User: The target is the beta subunit of a C-deglycosylation enzyme from Micrococcales, possibly just one domain of it, and the binder is an 81-residue minibinder.

Target: MSATDTILGADEVRIEESGTGSIRLRLPWYRSLAPSTIENATITVDGEKVPRESLTIEINGEAADLPTIAERWQETWFVQDRAILRFPASFLTGDSAEIAASLTLRIPYILTGPDSALSRTVHESRTLNVVTEDQK

Starting binder: QYEKPIEEILKEVKEIYDKQEEFKNDKRVRELVKDEELAKDIIEFGKEEMGLSKEQAIEFARDIYKEEAEKYIKYKRKLNQ

Modelled complex:
Amino acid sequence: MSATDTILGADEVRIEESGTGSIRLRLPWYRSLAPSTIENATITVDGEKVPRESLTIEINGEAADLPTIAERWQETWFVQDRAILRFPASFLTGDSAEIAASLTLRIPYILTGPDSALSRTVHESRTLNVVTEDQK
Amino acid sequence: QYEKPIEEILKEVKEIYDKQEEFKNDKRVRELVKDEELAKDIIEFGKEEMGLSKEQAIEFARDIYKEEAEKYIKYKRKLNQ
Repeated sequence: MSATDTILGADEVRIEESGTGSIRLRLPWYRSLAPSTIENATITVDGEKVPRESLTIEINGEAADLPTIAERWQETWFVQDRAILRFPASFLTGDSAEIAASLTLRIPYILTGPDSALSRTVHESRTLNVVTEDQK
Repeated sequence: QYEKPIEEILKEVKEIYDKQEEFKNDKRVRELVKDEELAKDIIEFGKEEMGLSKEQAIEFARDIYKEEAEKYIKYKRKLNQ
């Protein structure tokens, strides 16, 4: 599978001590980008779309919601790093879940017009194992 | 088809990191310098999406890996200041 076509970076949906679910996201590009290039993210768990406003993405140890991540243009999401997408998961009751995720990136150096850059959405769906994390 | 060029790219990037004492035990660096599939994907992206020749795509991948190493070194040094 091409590096630009995949976004699910692990076999697992992790359920944190708080009841928050998390998955690891691969950067679906061939080189590093700023976190602010993330225009949108979605996740559907067992056919139920998670509200966009409830999502956070952690990059470089700092979690942010989608409006806040748009301000992080001076940082780098490295191509070998996985971001952590978090979402409410108290409704998740099984040992596995069908995860359908999408990530929309704006690629700032590929111009499509005078003030426009390429926007690219990658979708991936897989059944992942549900794993409960122990307290540290 | 790309086995030898990929080995050369990964070796060159490893040498860049090896010059820096703080990276000799870095887990991300150790995994990156073994990641032949990422290197292959970059070469194929250059050929398929950018229309590069085989040799151009290999040089593209080499440049990307070196650029990523420079960015990561700068990032880690900033954290240590």

What is the site like?

Reply: It is mostly loops, including Arg26, Trp29, Tyr30, Arg31, Ser32, Asn60, Thr76 and the stretch from Phe78 to Asp81, with helical Ala3 and Thr4 alongside. Aromatic surfaces thus mix with polar and charged groups. The binder meets it with its second, third and fourth helices. All the structures and outcomes here are computed, and none is measured.

User: Each candidate is compared with the working design, the best so far. What does E68Y do to the starting binder?

Reply: Predicted affinity falls sharply. The binder's Glu68, on helix 4, rests against the target's Arg31, Ser32 and Val79 and hydrogen-bonds to Ser32, including its backbone. With tyrosine there is no reliable binding pose. A bulky neutral ring probably cannot replace a carboxylate in this polar niche.

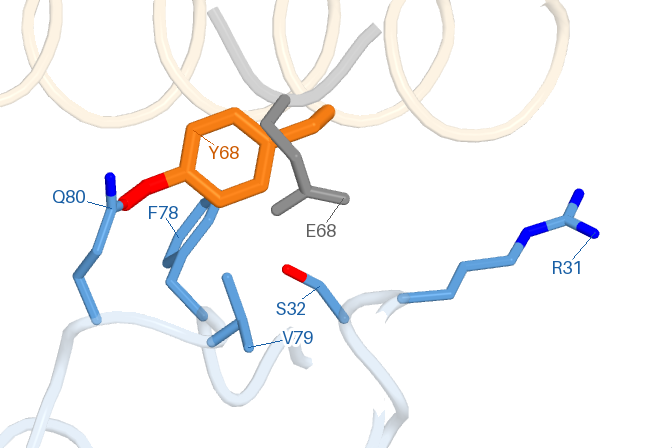
E68Y beside the target's Arg31, Ser32 and Val79, with the old side chain gray, the new one orange and target residues blue. The close-ups each come from a single predicted structure, whose polar contacts are dashed; the text counts only contacts that most of the models share.

User: What about Y75F?

Reply: Predicted affinity rises, and this becomes the working design. On helix 4, either ring lies against the target's Asn60 and Phe78, so the hydroxyl seems dispensable. Elsewhere, the binder's Asp35 gains a salt bridge to the target's Arg82, Asp41 reaches Arg26 and Tyr65 reaches Gln80, while Glu68 loses its packing against Arg31. The benefit may be partly indirect.

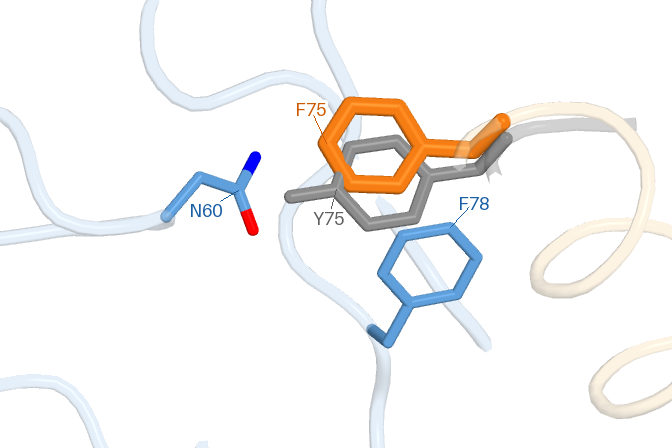
Y75F with the target's Asn60 and Phe78.

User: And adding D41N?

Reply: Predicted affinity increases, so the mutation is carried forward. Asp41, on helix 3, has a salt bridge to the target's Arg26 and a backbone hydrogen bond to Ala3. Asparagine keeps only the packing against Ala3, which hardly explains a gain. Other changes may contribute: the binder's Ile42 now meets Tyr30, Phe45 meets Trp29 and Arg28 meets Phe78, although the new Asp35 and Tyr65 contacts disappear.

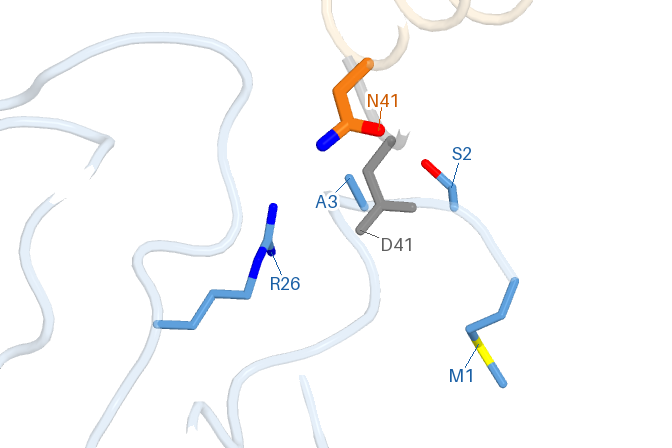
D41N near the target's Ser2, Ala3 and Arg26.

User: How does M50F fare?

Reply: It decreases predicted affinity and is dropped. Met50, on helix 3, has no consistent contact with the target, and phenylalanine only grazes the target's Tyr30 and Ile110. The rigid ring may disturb the binder's own packing while adding little interface.

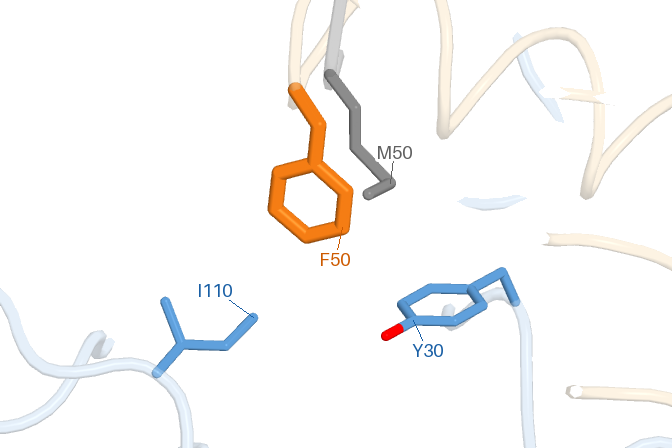
M50F with the target's Tyr30 and Ile110.

User: What happens with I64A?

Reply: There is a large fall in predicted affinity. Ile64, on helix 4, sits against the target's Tyr30 and Arg31, and with alanine the binder has no dependable placement. A methyl group presumably leaves too much of that surface uncovered.

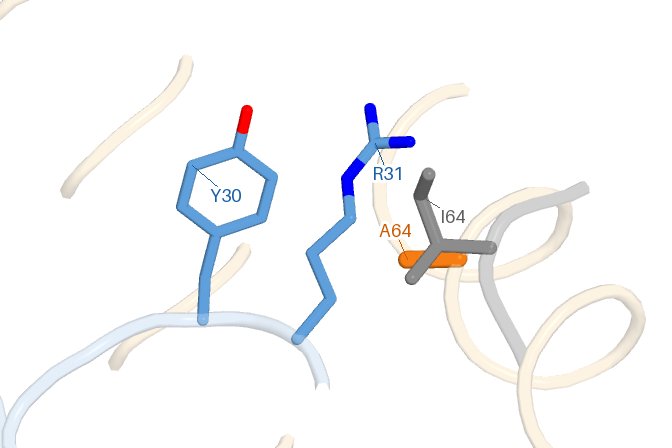
I64A next to the target's Tyr30 and Arg31.

User: And L32H+I64Y?

Reply: Predicted affinity decreases steeply, and the pose is uncertain. The pair replaces Leu32, which touches the target's Gln80 from helix 2, and Ile64, which covers Tyr30 and Arg31. Rings may fit poorly where branched aliphatic side chains sit, but neither mutation can be blamed individually.

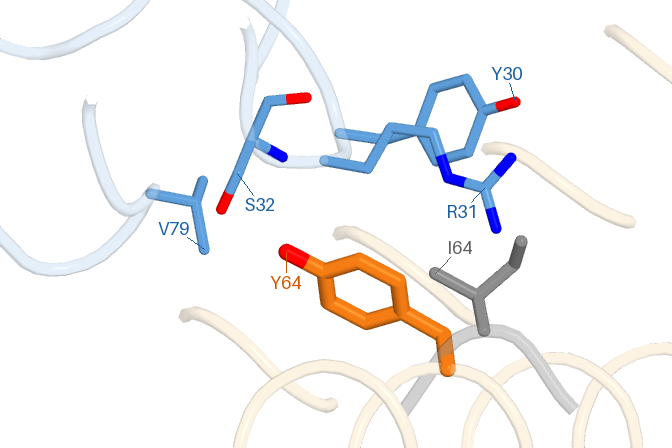
I64Y among the target's Tyr30, Arg31, Ser32 and Val79.

User: What does E67D do?

Reply: Predicted affinity is about the same, so the working design keeps Glu67. Both acids form a salt bridge from helix 4 to the target's Arg31. The arginine's long, flexible side chain can probably accommodate a partner that is one carbon shorter.

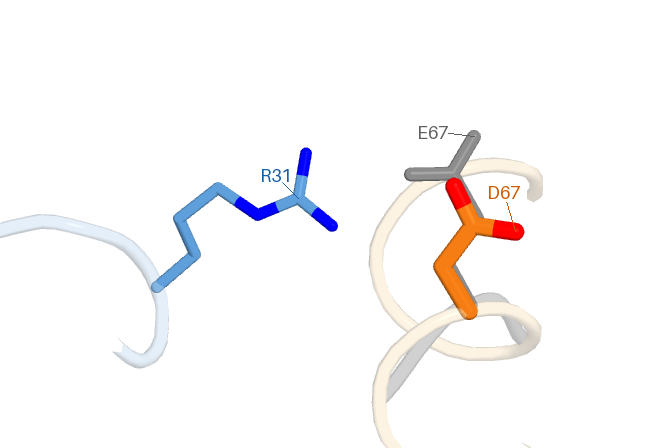
E67D with the target's Arg31.

User: How about L32Y?

Reply: Predicted affinity drops a long way. Tyrosine still touches the target's Gln80, as leucine does, so the contacts alone do not explain the loss. The larger, flatter side chain may sit awkwardly between helix 2 and the target.

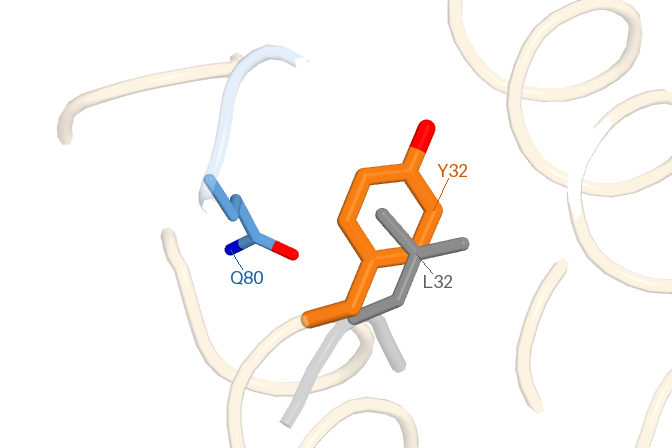
L32Y beside the target's Gln80.

User: And I64E?

Reply: Predicted affinity falls. Glutamate stays against the target's Tyr30 and exchanges isoleucine's packing against Arg31 for a salt bridge. That looks attractive, but the binder's Glu67 and Glu68 already pair with this arginine. Another acid probably crowds the negative charges and gives up useful hydrophobic cover.

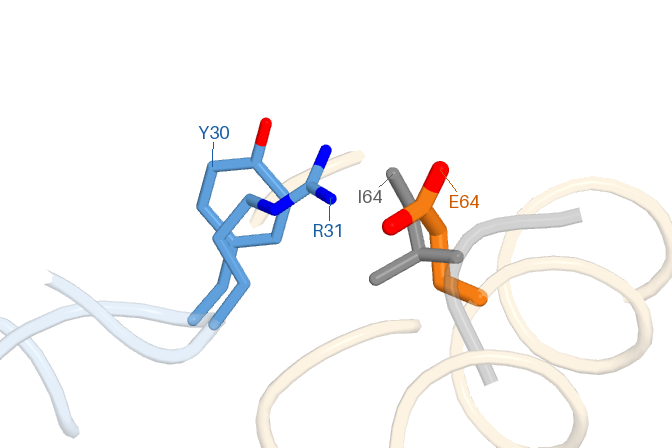
I64E with the target's Tyr30 and Arg31.

User: What comes of Y72F?

Reply: Predicted affinity holds roughly level, and Tyr72 stays. Either ring on helix 4 lies against the target's Phe78, suggesting that the hydroxyl matters little. The binder's Tyr65 gains a hydrogen bond to Gln80 while Arg28 loses touch with Phe78, for no net advantage.

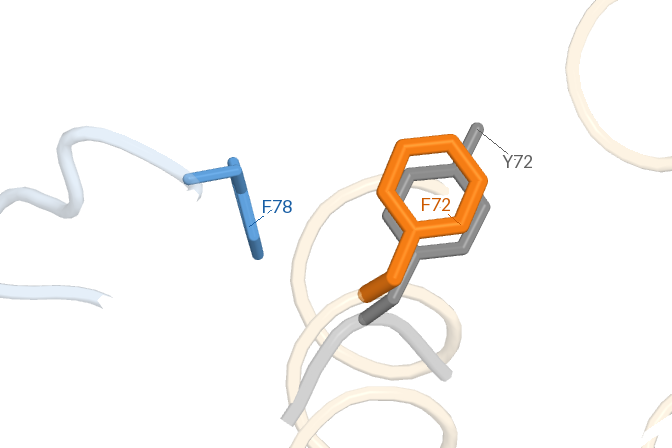
Y72F next to the target's Phe78.

User: What about I42F?

Reply: It brings a large decrease in predicted affinity. Both side chains reach the target's Tyr30 from helix 3, but with phenylalanine the binder's Glu68 loses its salt bridge to Arg31. The extra bulk may push the neighbouring contacts out of alignment.

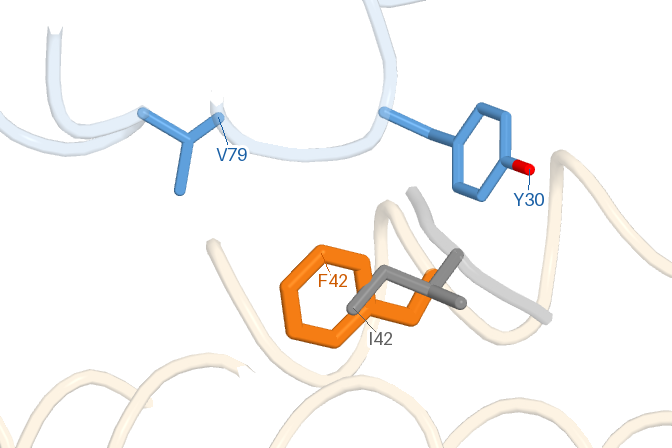
I42F near the target's Tyr30 and Val79.

User: How does I64G+E68Q turn out?

Reply: Predicted affinity falls heavily, with no trustworthy pose. Glycine removes the side chain covering the target's Tyr30 and Arg31 and tends to weaken helices. Glutamine can still hydrogen-bond but lacks the charge that pairs Glu68 with Arg31. Either could hurt, and this candidate does not separate them.

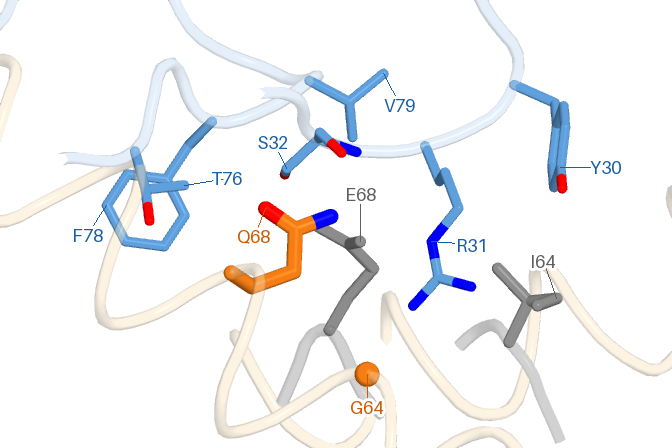
I64G+E68Q laid onto the earlier design's pose, with the target's Tyr30, Arg31 and Ser32.

User: And R28K+K71L?

Reply: Predicted affinity rises, and both mutations join the working design. On helix 2, Lys28 keeps arginine's salt bridge to the target's Asp81 but no longer touches Phe78. On helix 4, Leu71 keeps lysine's contacts with Thr76 and Phe78 while removing a positive charge near the target's Arg31. Less repulsion and a more hydrophobic partner for Phe78 are plausible reasons, though the gain belongs to the pair.

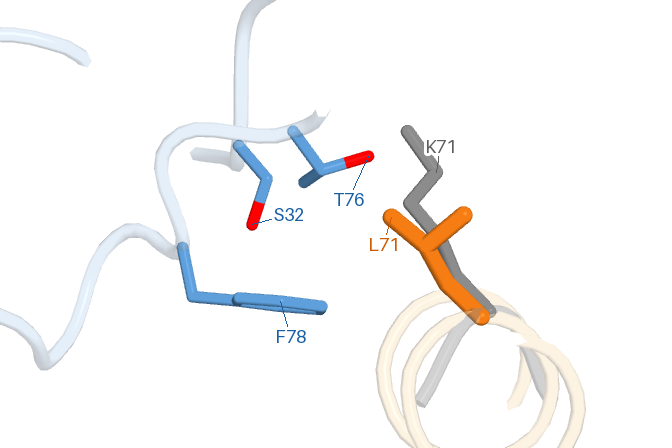
K71L with the target's Ser32, Thr76 and Phe78.

User: What does K47I do?

Reply: It leaves predicted affinity essentially unchanged and is not kept. Neither lysine nor isoleucine at this helix 3 position makes a lasting contact, so the added hydrophobic surface has no partner on the target.

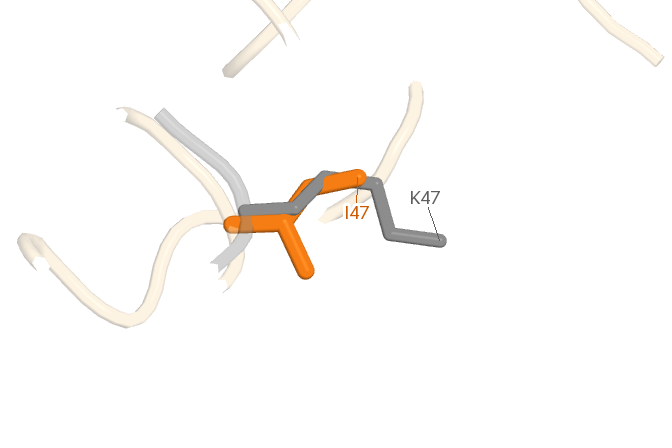
K47I, with no target residue close enough to be drawn.

User: And E21P?

Reply: Again predicted affinity is about the same, so Glu21 remains. It lies in a binder loop, and neither residue engages the target. Proline restricts the backbone, which this loop apparently tolerates without benefit.

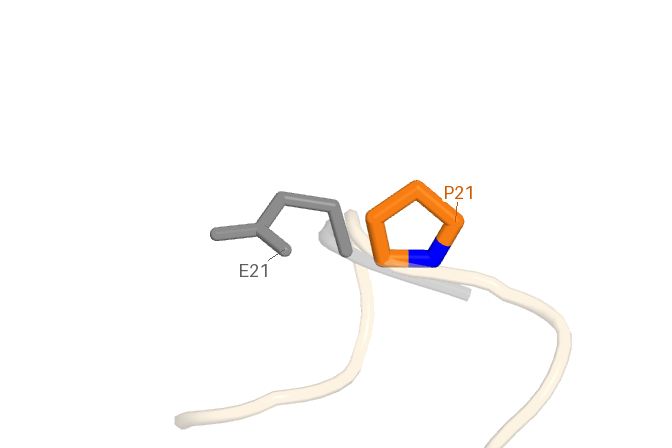
E21P, with no target residue near enough to appear.

User: What happens with E68A?

Reply: Predicted affinity decreases greatly. Alanine gives up the salt bridge to the target's Arg31 and the hydrogen bonds to Ser32. The pose shifts, with the binder's Ile64 leaving Tyr30 and Arg31, and Leu38 leaving Val79. Together with the tyrosine result, this suggests that Glu68 helps hold the surrounding interface in place.

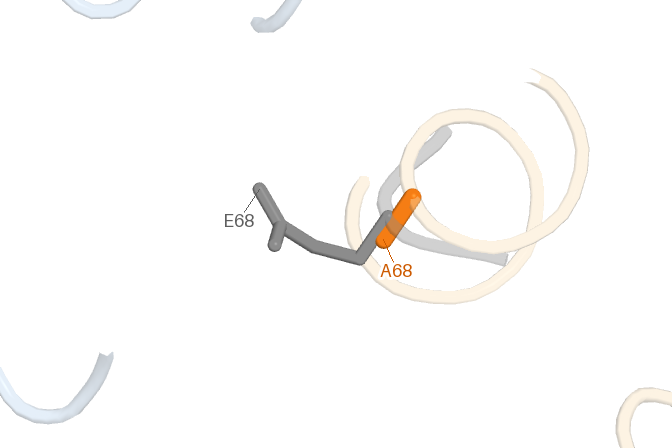
E68A, with the old binder laid onto the new pose and no target residue close enough to be drawn.

User: How about L32S?

Reply: Predicted affinity falls. Serine still touches the target's Gln80, but the binder moves and its Leu71 loses Thr76. New contacts, including a hydrogen bond from the binder's Tyr17 to Gln80 and a salt bridge from Glu31 to the target's Arg24, do not compensate. Leucine's bulk may help set the docking position.

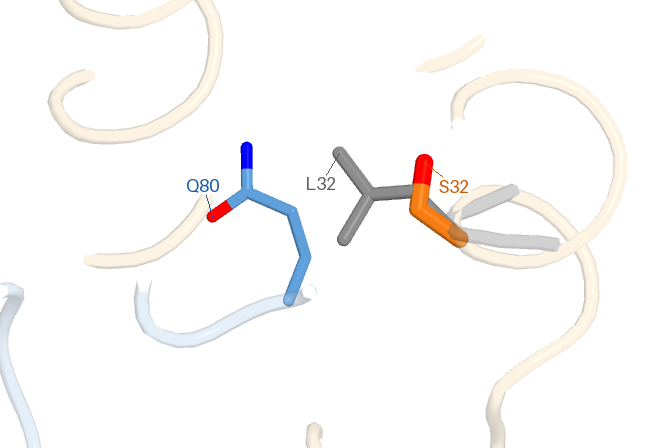
L32S by the target's Gln80, with the old binder laid onto the new pose.

User: What does L38E+L71N give?

Reply: A steep decrease in predicted affinity, and no credible pose. Leu38, on helix 3, covers the target's Val79, while Leu71 covers Thr76 and Phe78. Polar replacements are probably costly to bury against these surfaces, but each mutation's share is unknown.

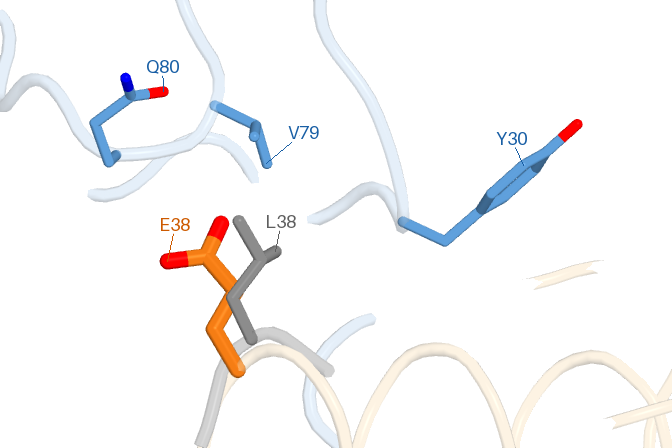
L38E laid onto the earlier design's pose, with the target's Tyr30, Val79 and Gln80.

User: And L32T?

Reply: Predicted affinity decreases here too. Threonine replaces leucine's packing against the target's Gln80 with a hydrogen bond, apparently a poor trade. Since serine and tyrosine also do worse, this position seems to suit a medium-sized aliphatic side chain.

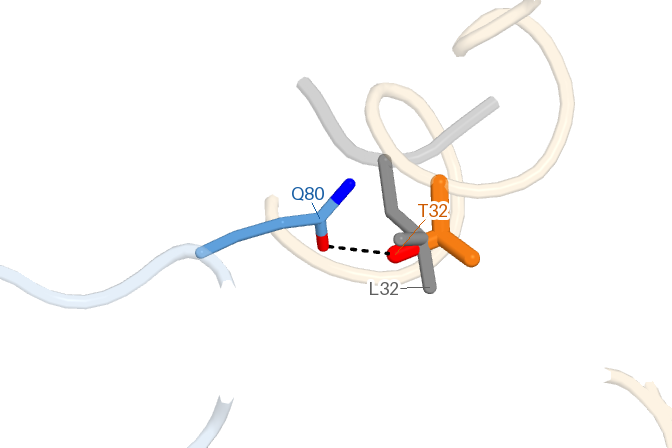
L32T with the target's Gln80.

User: Which design is best overall?

Reply: The working design with R28K+D41N+K71L+Y75F. Its predicted affinity is far higher than the starting binder's, and its interface is modelled with confidence.

Final binder: QYEKPIEEILKEVKEIYDKQEEFKNDKKVRELVKDEELAKNIIEFGKEEMGLSKEQAIEFARDIYKEEAELYIKFKRKLNQ

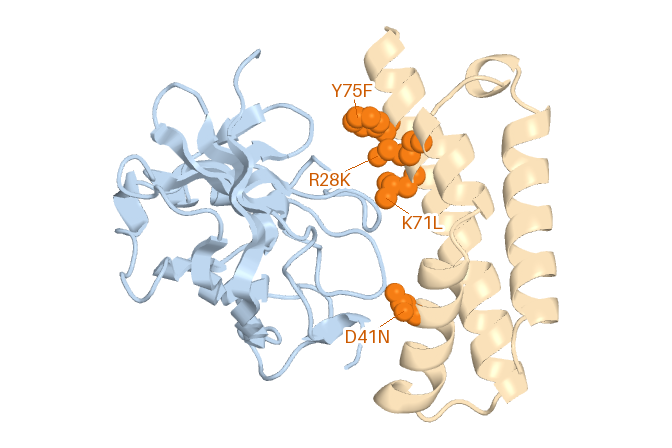
The final complex, with the target pale blue, the binder pale orange and the side chains that differ from the start as orange spheres.

User: So what does this target want from a binder?

Reply: The predictions favor acidic side chains facing the target's Arg31 and Ser32, with well-fitted hydrophobic ones nearby. The binder's Glu68 engages both residues, and position 67 can reach Arg31 with either glutamate or aspartate. The target's Tyr30 is covered by the binder's Ile42, Phe45, Phe60 and Ile64. Of these, positions 42 and 64 do best with isoleucine among the residues tried, while the two phenylalanines are untested.

Around the target's Phe78, the predictions favor phenylalanine at binder position 75, either tyrosine or phenylalanine at 72, and leucine at 71, whose benefit is seen only together with Lys28. That lysine pairs with the target's Asp81. The binder's Leu32 and Leu38 lie against Gln80 and Val79, and neutral Asn41 is preferred to aspartate beside Ala3.

The things to avoid are replacing Glu68, shrinking or charging Ile64, putting rings at 32, 42 or 50, and making 32 small and polar or 38 and 71 both polar. Mutations away from the interface, at 21 and 47, bring no predicted gain, and a new salt bridge or hydrogen bond does not necessarily repay the packing it displaces.